The target is a HigA2-like helix-turn-helix domain-containing protein from Pseudomonas.

Target sequence: MNIERSTGNVYADLGLQGADEMLIKSGYATKMAALIKTANLNESEAAQITGITLETLSQILRGKFRDLSVATMEDYHRRMKEIGI

Starting minibinder sequence: SLLAELLIKIFKETGLQPTNKEFVRIFKEFKKEKGLSDREIEELYSMFLIFYHKNVKERKAGKAREVLMRYLNQ

Predicted complex (target, then binder):
Amino acid sequence: MNIERSTGNVYADLGLQGADEMLIKSGYATKMAALIKTANLNESEAAQITGITLETLSQILRGKFRDLSVATMEDYHRRMKEIGI
Amino acid sequence: SLLAELLIKIFKETGLQPTNKEFVRIFKEFKKEKGLSDREIEELYSMFLIFYHKNVKERKAGKAREVLMRYLNQ
């Protein structure tokens, strides 16, 4: 299974609106989840350290990020990297 | 959970290495079977990506299956 190296956009293949942006945001979400796991943190600890609300972080990690902008998702990912998560 | 049911369907129908076309077909079938909205299937696919990336670091079918079985046993 080559999900990360797909030549197509599965959001687009499923006929979903804003597929290019969703693909970008999904990249940030997956990177954030990996950073939290590597740091051995739970969701509450990650939220507290980054200043992202627990509700928002939980929604992102459950795949609910359509209503967040690409810029917001990039900012959240950057915060985790800068803090040394 | 819906994610767990989806993962079972993927493994049962395609084994551990579905093609992209098979993968999209399975998601479309699952959407129809469960009566899911566009928003719901979008969120489900997004959750799948997060689960896969977080829990599968290499493309080894055995490791992916092992991780899935631990998840399904809760």
């Amino acid at each position: 299974m080559n999900i990360e190296r797909s030549t197509g956009n599965v959001y687009a293949d499923l006929g979903l609106q804003g597929a290019d942006e969703m693909l970008i945001k999904s990249g940030y979400a997956t990177k954030m989840a990996a950073l939290i796991k590597t740091a051995n943190l739970n969701e509450s600890e990650a939220a507290q350290i980054t200043g992202i609300t627990l509700e928002t972080l939980s929604q992102i990690l459950r795949g609910k990020f359509r209503d967040l902008s690409v810029a917001t998702m990039e900012d959240y990912h950057r915060r985790m990297k800068e803090i040394g998560i | 959970s819906l994610l767990a049911e989806l993962l079972i369907k993927i493994f049962k129908e395609t084994g551990l290495q579905p093609t992209n076309k098979e993968f999209v077909r399975i998601f479309k079938e699952f959407k129809k079977e469960k009566g899911l909205s566009d928003r719901e299937i979008e969120e489900l696919y997004s959750m799948f990506l997060i689960f896969y990336h977080k829990n599968v670091k290499e493309r080894k079918a055995g490791k992916a299956r092992e991780v899935l079985m631990r998840y399904l046993n809760q």

All structures and binding outcomes here are computational predictions, and none has been measured.

## Trial 1: I50→L

Binder residue I50, on helix 3, rests against the target's A29, T30 and L61. Changing it to leucine leaves predicted binding about level with the starting design, which remains the reference, the best design so far. Leucine keeps target A29 and L61 but lets go of T30, suggesting that this patch accepts more than one hydrophobic shape.

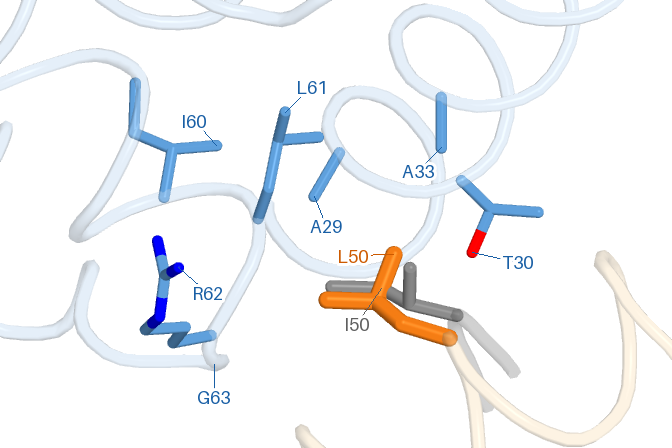
I50→L near target A29, T30 and L61, with the old side chain in gray, the new one in orange and target residues in blue. Here and below, any dashes link polar atoms that lie close in one sampled model; the discussion ignores those that don't recur across predictions.

## Trial 2: P18→V + I50→V

The same I50 is shortened, while P18, a binder loop residue with no steady target contact, also becomes valine. The pair ties with the reference and is set aside. V18 reaches target M1, and V50 holds target A29 and L61 just as leucine did. The contact with target T30 again looks dispensable.

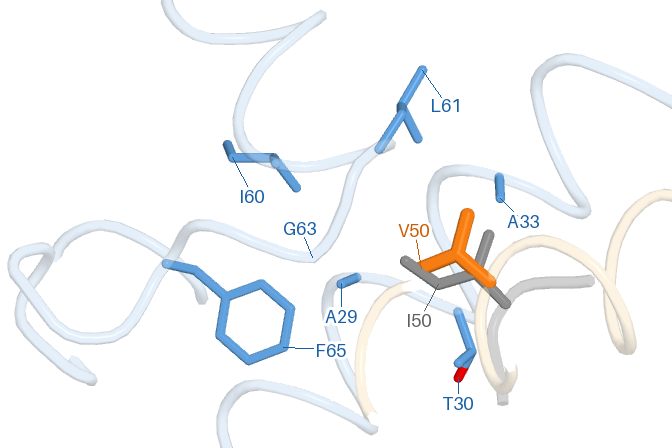
I50→V beside target A29, T30 and L61.

## Trial 3: E42→H

E42, on binder helix 3, lies against target Y11, L16, M22 and R66 and forms a salt bridge with that arginine. Histidine is predicted to destabilize the complex, so glutamate stays.

H42 touches only target L16, and binder K28, D38 and R39 each lose a contact too. The compact ring probably cannot follow the surface as a flexible chain can, though this trial alone cannot separate lost packing from lost charge.

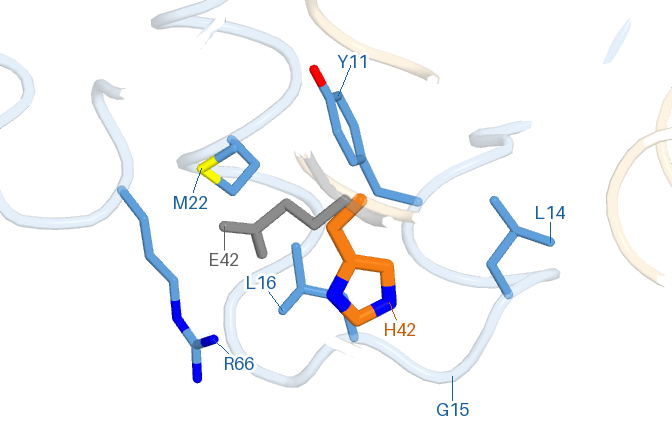
E42→H among target Y11, L16, M22 and R66.

## Trial 4: R59→N

Farther along binder helix 3, R59 has no steady contact with the target. Asparagine makes no clear difference to predicted binding and is not kept. It finds no partner either, and a hydrogen bond from binder K28 to the backbone of target D13 disappears at no evident cost.

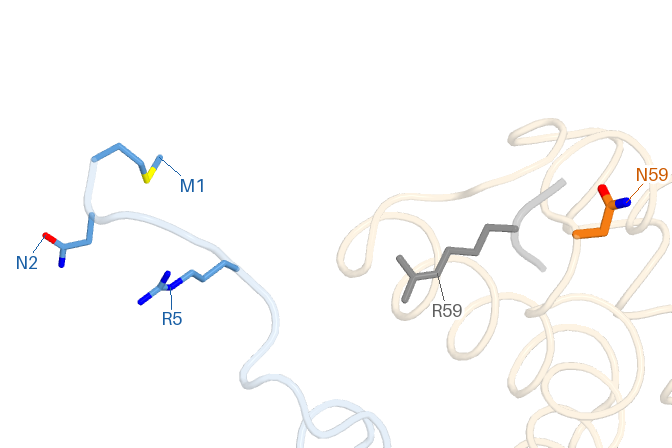
R59→N with target M1, N2 and R5.

## Trial 5: F27→L + S46→N

F27, on binder helix 2, only grazes target L14. S46, on helix 3, hydrogen-bonds to target Y11 and sits against G63 and F65. Together the mutations give a predicted gain, and this design becomes the reference.

L27 now settles against target L14. N46 keeps serine's contacts, adds packing against target Y11 and hydrogen-bonds to the backbone of target G63, plausibly because its longer amide can span both partners. Binder E43 also gains a salt bridge to target K64, while binder V24 and I50 shed some packing. Either mutation, or both, could be responsible for the gain.

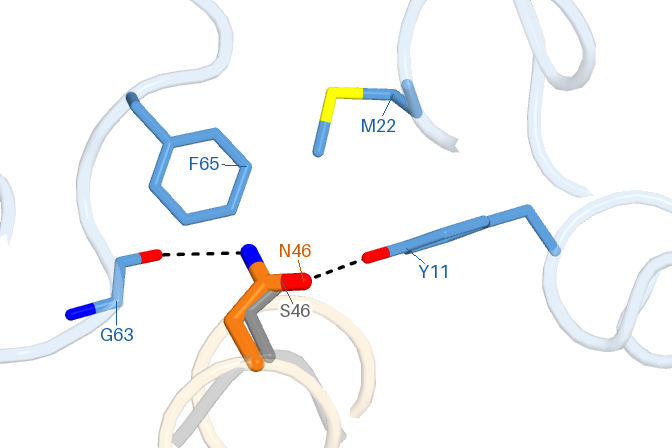
S46→N among target Y11, M22, G63 and F65.

## Trial 6: H53→R + N55→D

On binder helix 3, H53 touches target T30 and N55 hydrogen-bonds to target K37. The double mutant is on a par with the reference, which stands. D55 makes a salt bridge with target K37, but R53 has no steady partner and the backbone of binder K54 loses its hydrogen bond to K37. These changes may simply cancel.

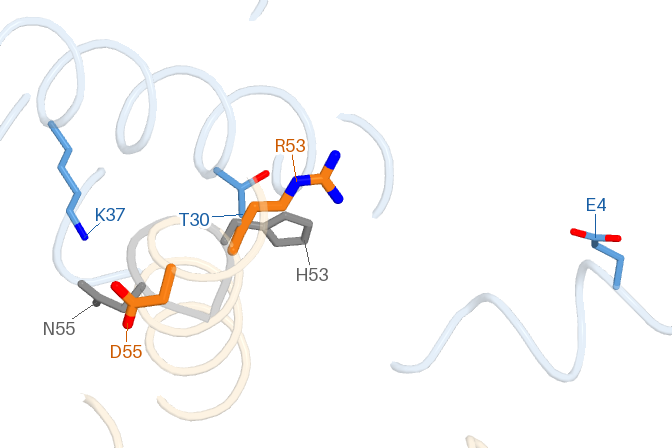
H53→R + N55→D with target E4, T30 and K37.

## Trial 7: E42→R

This mutation reverses the charge of binder E42, which pairs with target R66 and also lies against Y11, L16 and M22. Predicted binding is essentially unchanged, and the reference keeps E42.

Arginine preserves all that packing, although it puts a positive charge beside target R66 and binder R39 and E43 lose their salt bridges. Set against the histidine result, this suggests that a long, flexible side chain matters more here than its charge.

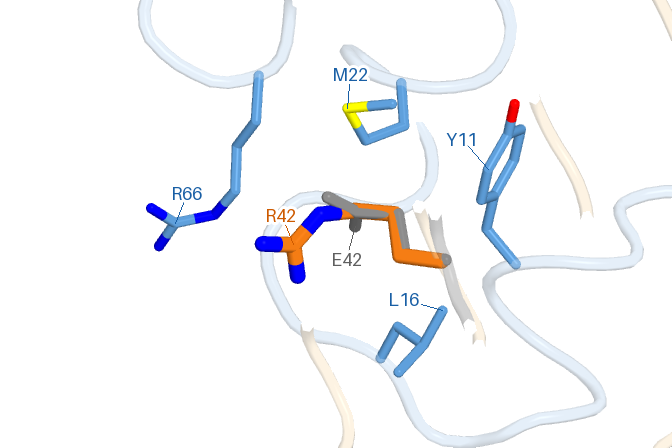
E42→R against target Y11, L16, M22 and R66.

## Trial 8: E43→R

Next door on the binder, E43 leans on target K64 and forms a salt bridge with it. This charge reversal comes out even by the score and is not carried forward. R43 sits near the like charge of target K64, yet it packs against that residue and G63 and hydrogen-bonds to the backbone of target R62. Those contacts may offset the less favorable charges.

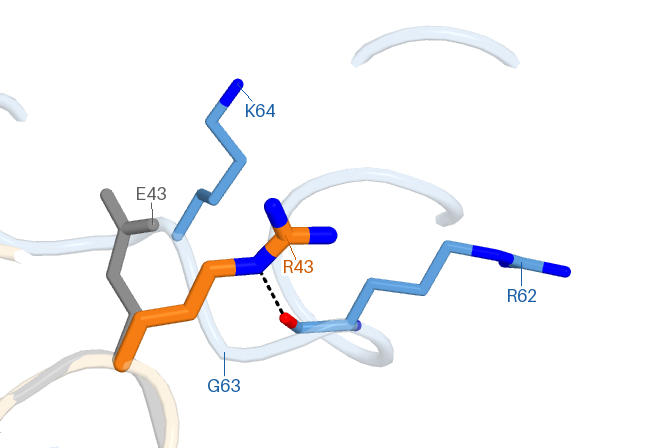
E43→R alongside target R62, G63 and K64.

## Trial 9: F23→M

The ring of F23, on binder helix 2, contacts target V10. With methionine, predicted binding is stronger, and the mutation joins the reference.

M23 makes no steady target contact in this comparison, but binder N20 and V24 both gain contact with target V10, while binder K28 loses its hydrogen bond to the target backbone. Removing the bulky ring may let the helix sit more snugly around V10.

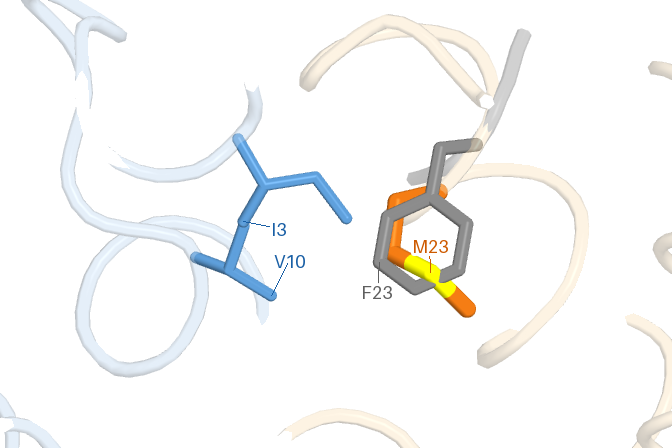
F23→M near target I3 and V10.

## Trial 10: L6→F + F11→Y

L6 and F11 belong to binder helix 1, and neither has a steady target contact. Enlarging both brings neither a predicted gain nor a loss, so the reference holds. The new side chains also stay clear of the target, which probably explains the indifference.

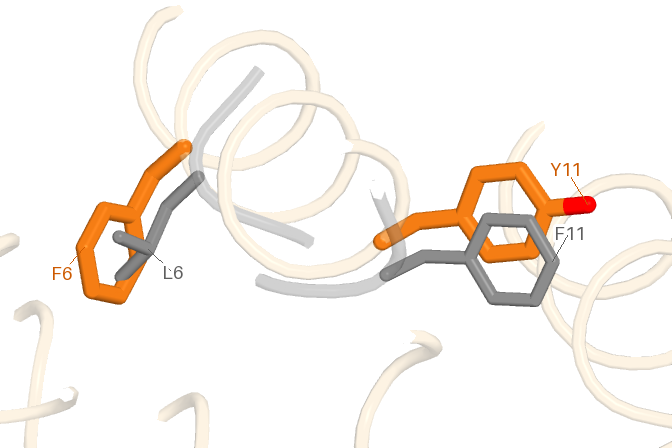
L6→F + F11→Y, with no target residue close enough to draw.

## Trial 11: R59→I

Binder R59, still without a steady target partner, now becomes hydrophobic. The variant is superior by the score and takes over as the reference. I59 makes no steady target contact either, so the contacts do not explain the result. Since asparagine was neutral here, removing the positive charge is unlikely to be the whole reason.

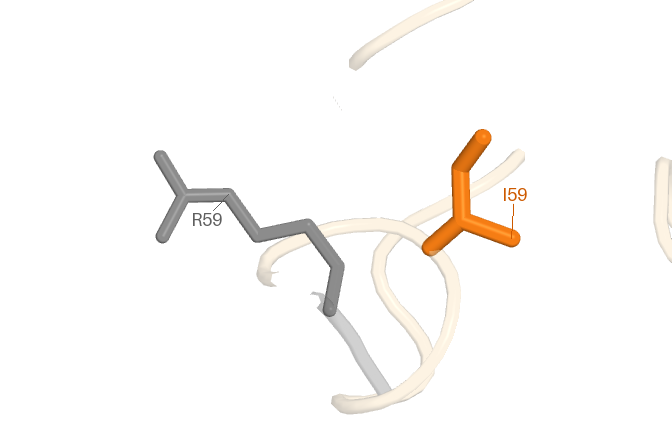
R59→I, with the old binder laid onto the new pose and no target residue close enough to draw.

## Trial 12: Q17→I

Q17, in a binder loop, just brushes target M1. Isoleucine leaves the prediction about where it was and is not adopted. It has no steady target contact, so the glutamine's faint touch probably contributes little.

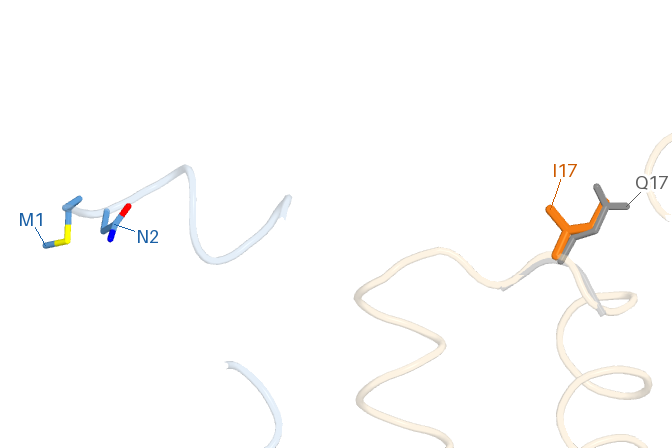
Q17→I near target M1 and N2.

## Trial 13: K28→H + N46→T

K28, on binder helix 2, rests on target L14, while binder N46 hydrogen-bonds to target Y11 and the G63 backbone. The result is a predicted loss, and both mutations are dropped.

H28 still touches target L14. T46 keeps the hydrogen bond to target Y11 but loses the packing against it and the bond to G63, and binder R39 parts from target R66 and D67. Threonine, like serine, may be too short to bridge the site, though H28 could share the blame.

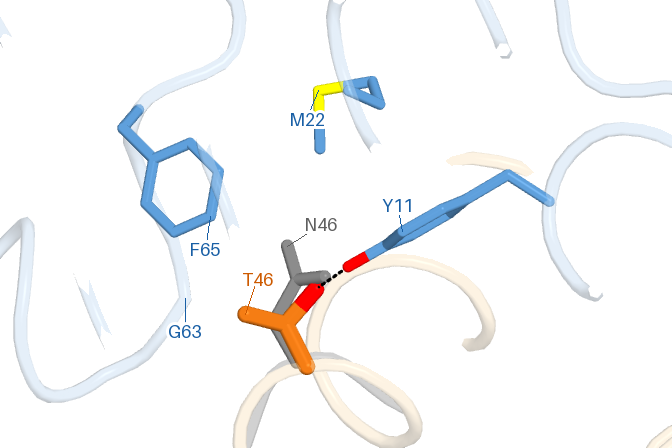
N46→T among target Y11, M22, G63 and F65.

## Trial 14: P18→A + K63→G

In the current reference, binder loop residue P18 touches target M1, and binder K63, on helix 4, has no steady target contact. Trimming both has no clear effect on predicted binding, and the reference is unchanged. A18 only skims target M1 and N2, and the new glycine stays off the interface, so neither original side chain appears essential.

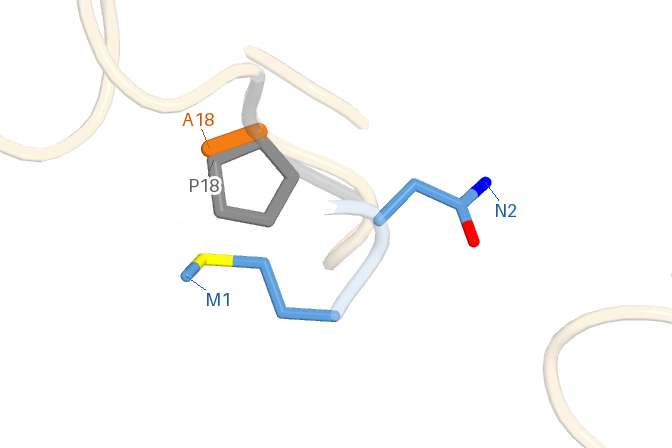
P18→A beside target M1 and N2.

## Trial 15: N20→H + N46→E

N20, on binder helix 2, touches target V10, and binder N46 links target Y11 to G63. This combination is inferior by the score and is discarded.

H20 spreads along target T7 through V10 and hydrogen-bonds to D13. E46 bonds to target S26 and T30 instead of Y11 and G63, while binder E42 loses target L16 and M22. The new contacts seem not to repay those given up, but the two mutations' effects cannot be separated.

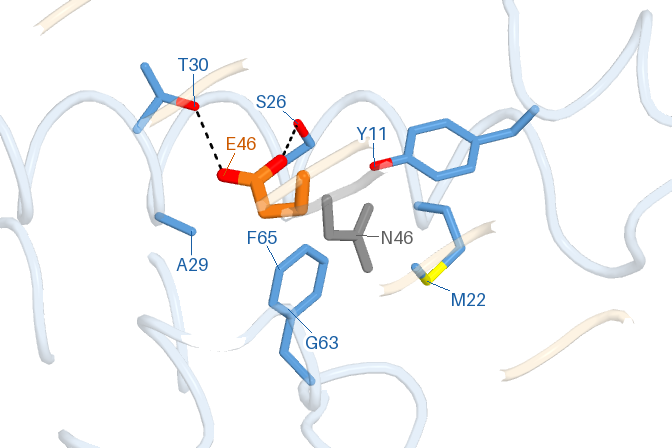
N46→E with target Y11, S26, T30, G63 and F65.

## Trial 16: L16→Q + L27→F

The binder's own L16, in a loop, scarcely reaches target M1. Binder L27, which sits against target L14, returns to phenylalanine. Predicted binding is weaker, so both leucines stay.

Q16 has no steady target contact and F27 still meets target L14, so the contacts offer little explanation. The ring may fit less well, or the polar glutamine may unsettle the loop.

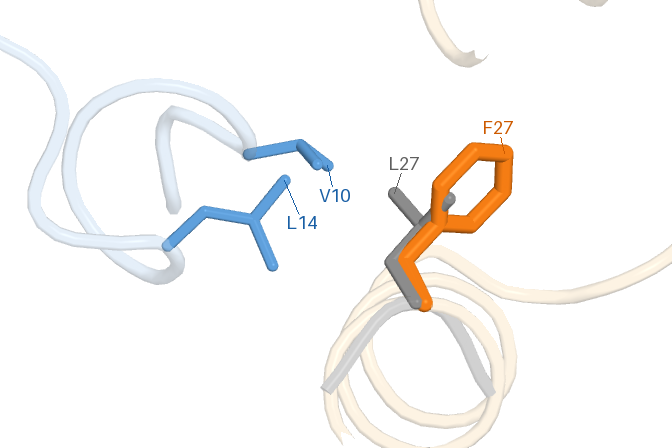
L27→F next to target V10 and L14.

## The final design

The best design is the reference from trial 11, carrying F23→M + F27→L + S46→N + R59→I. Its predicted binding is far stronger than the starting design's, and its interface is modelled with confidence.

Final sequence: SLLAELLIKIFKETGLQPTNKEMVRILKEFKKEKGLSDREIEELYNMFLIFYHKNVKEIKAGKAREVLMRYLNQ

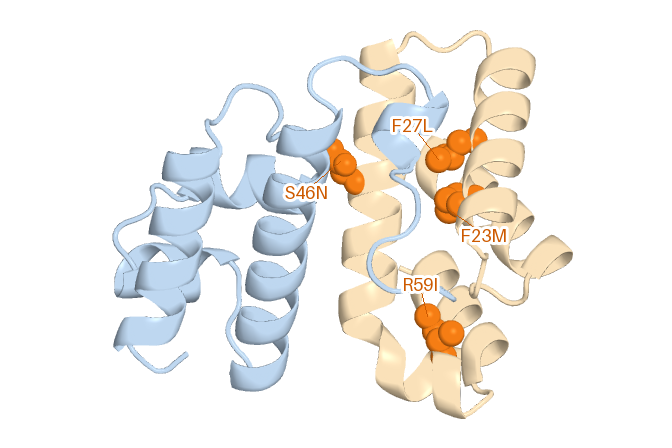
The whole final complex, with the target in pale blue, the binder in pale orange and side chains that differ from the start as orange spheres.

## What this target wants

The predictions favor an interface built on binder helix 3, especially positions 42 and 46. Position 42 suits a long, flexible side chain that covers target Y11, L16, M22 and R66, with glutamate and arginine faring alike. At 46, the best designs have asparagine, which bonds to both target Y11 and the G63 backbone, although it is never tested alone. Position 50 accepts isoleucine, leucine or valine against target L61.

On binder helix 2, the predictions favor nonaromatic hydrophobic residues: leucine at 27 against target L14, and methionine at 23, which does touch target V10 in the final model. Isoleucine at binder position 59 also helps, for reasons the contacts do not reveal.

The choices to avoid are histidine at 42 and phenylalanine at 23. Threonine or glutamate at 46 and phenylalanine at 27 are suspect too, though each loses alongside a second mutation. Overall, the predictions favor preserving close packing and hydrogen bonds around target Y11 over adding contacts or charge pairs elsewhere.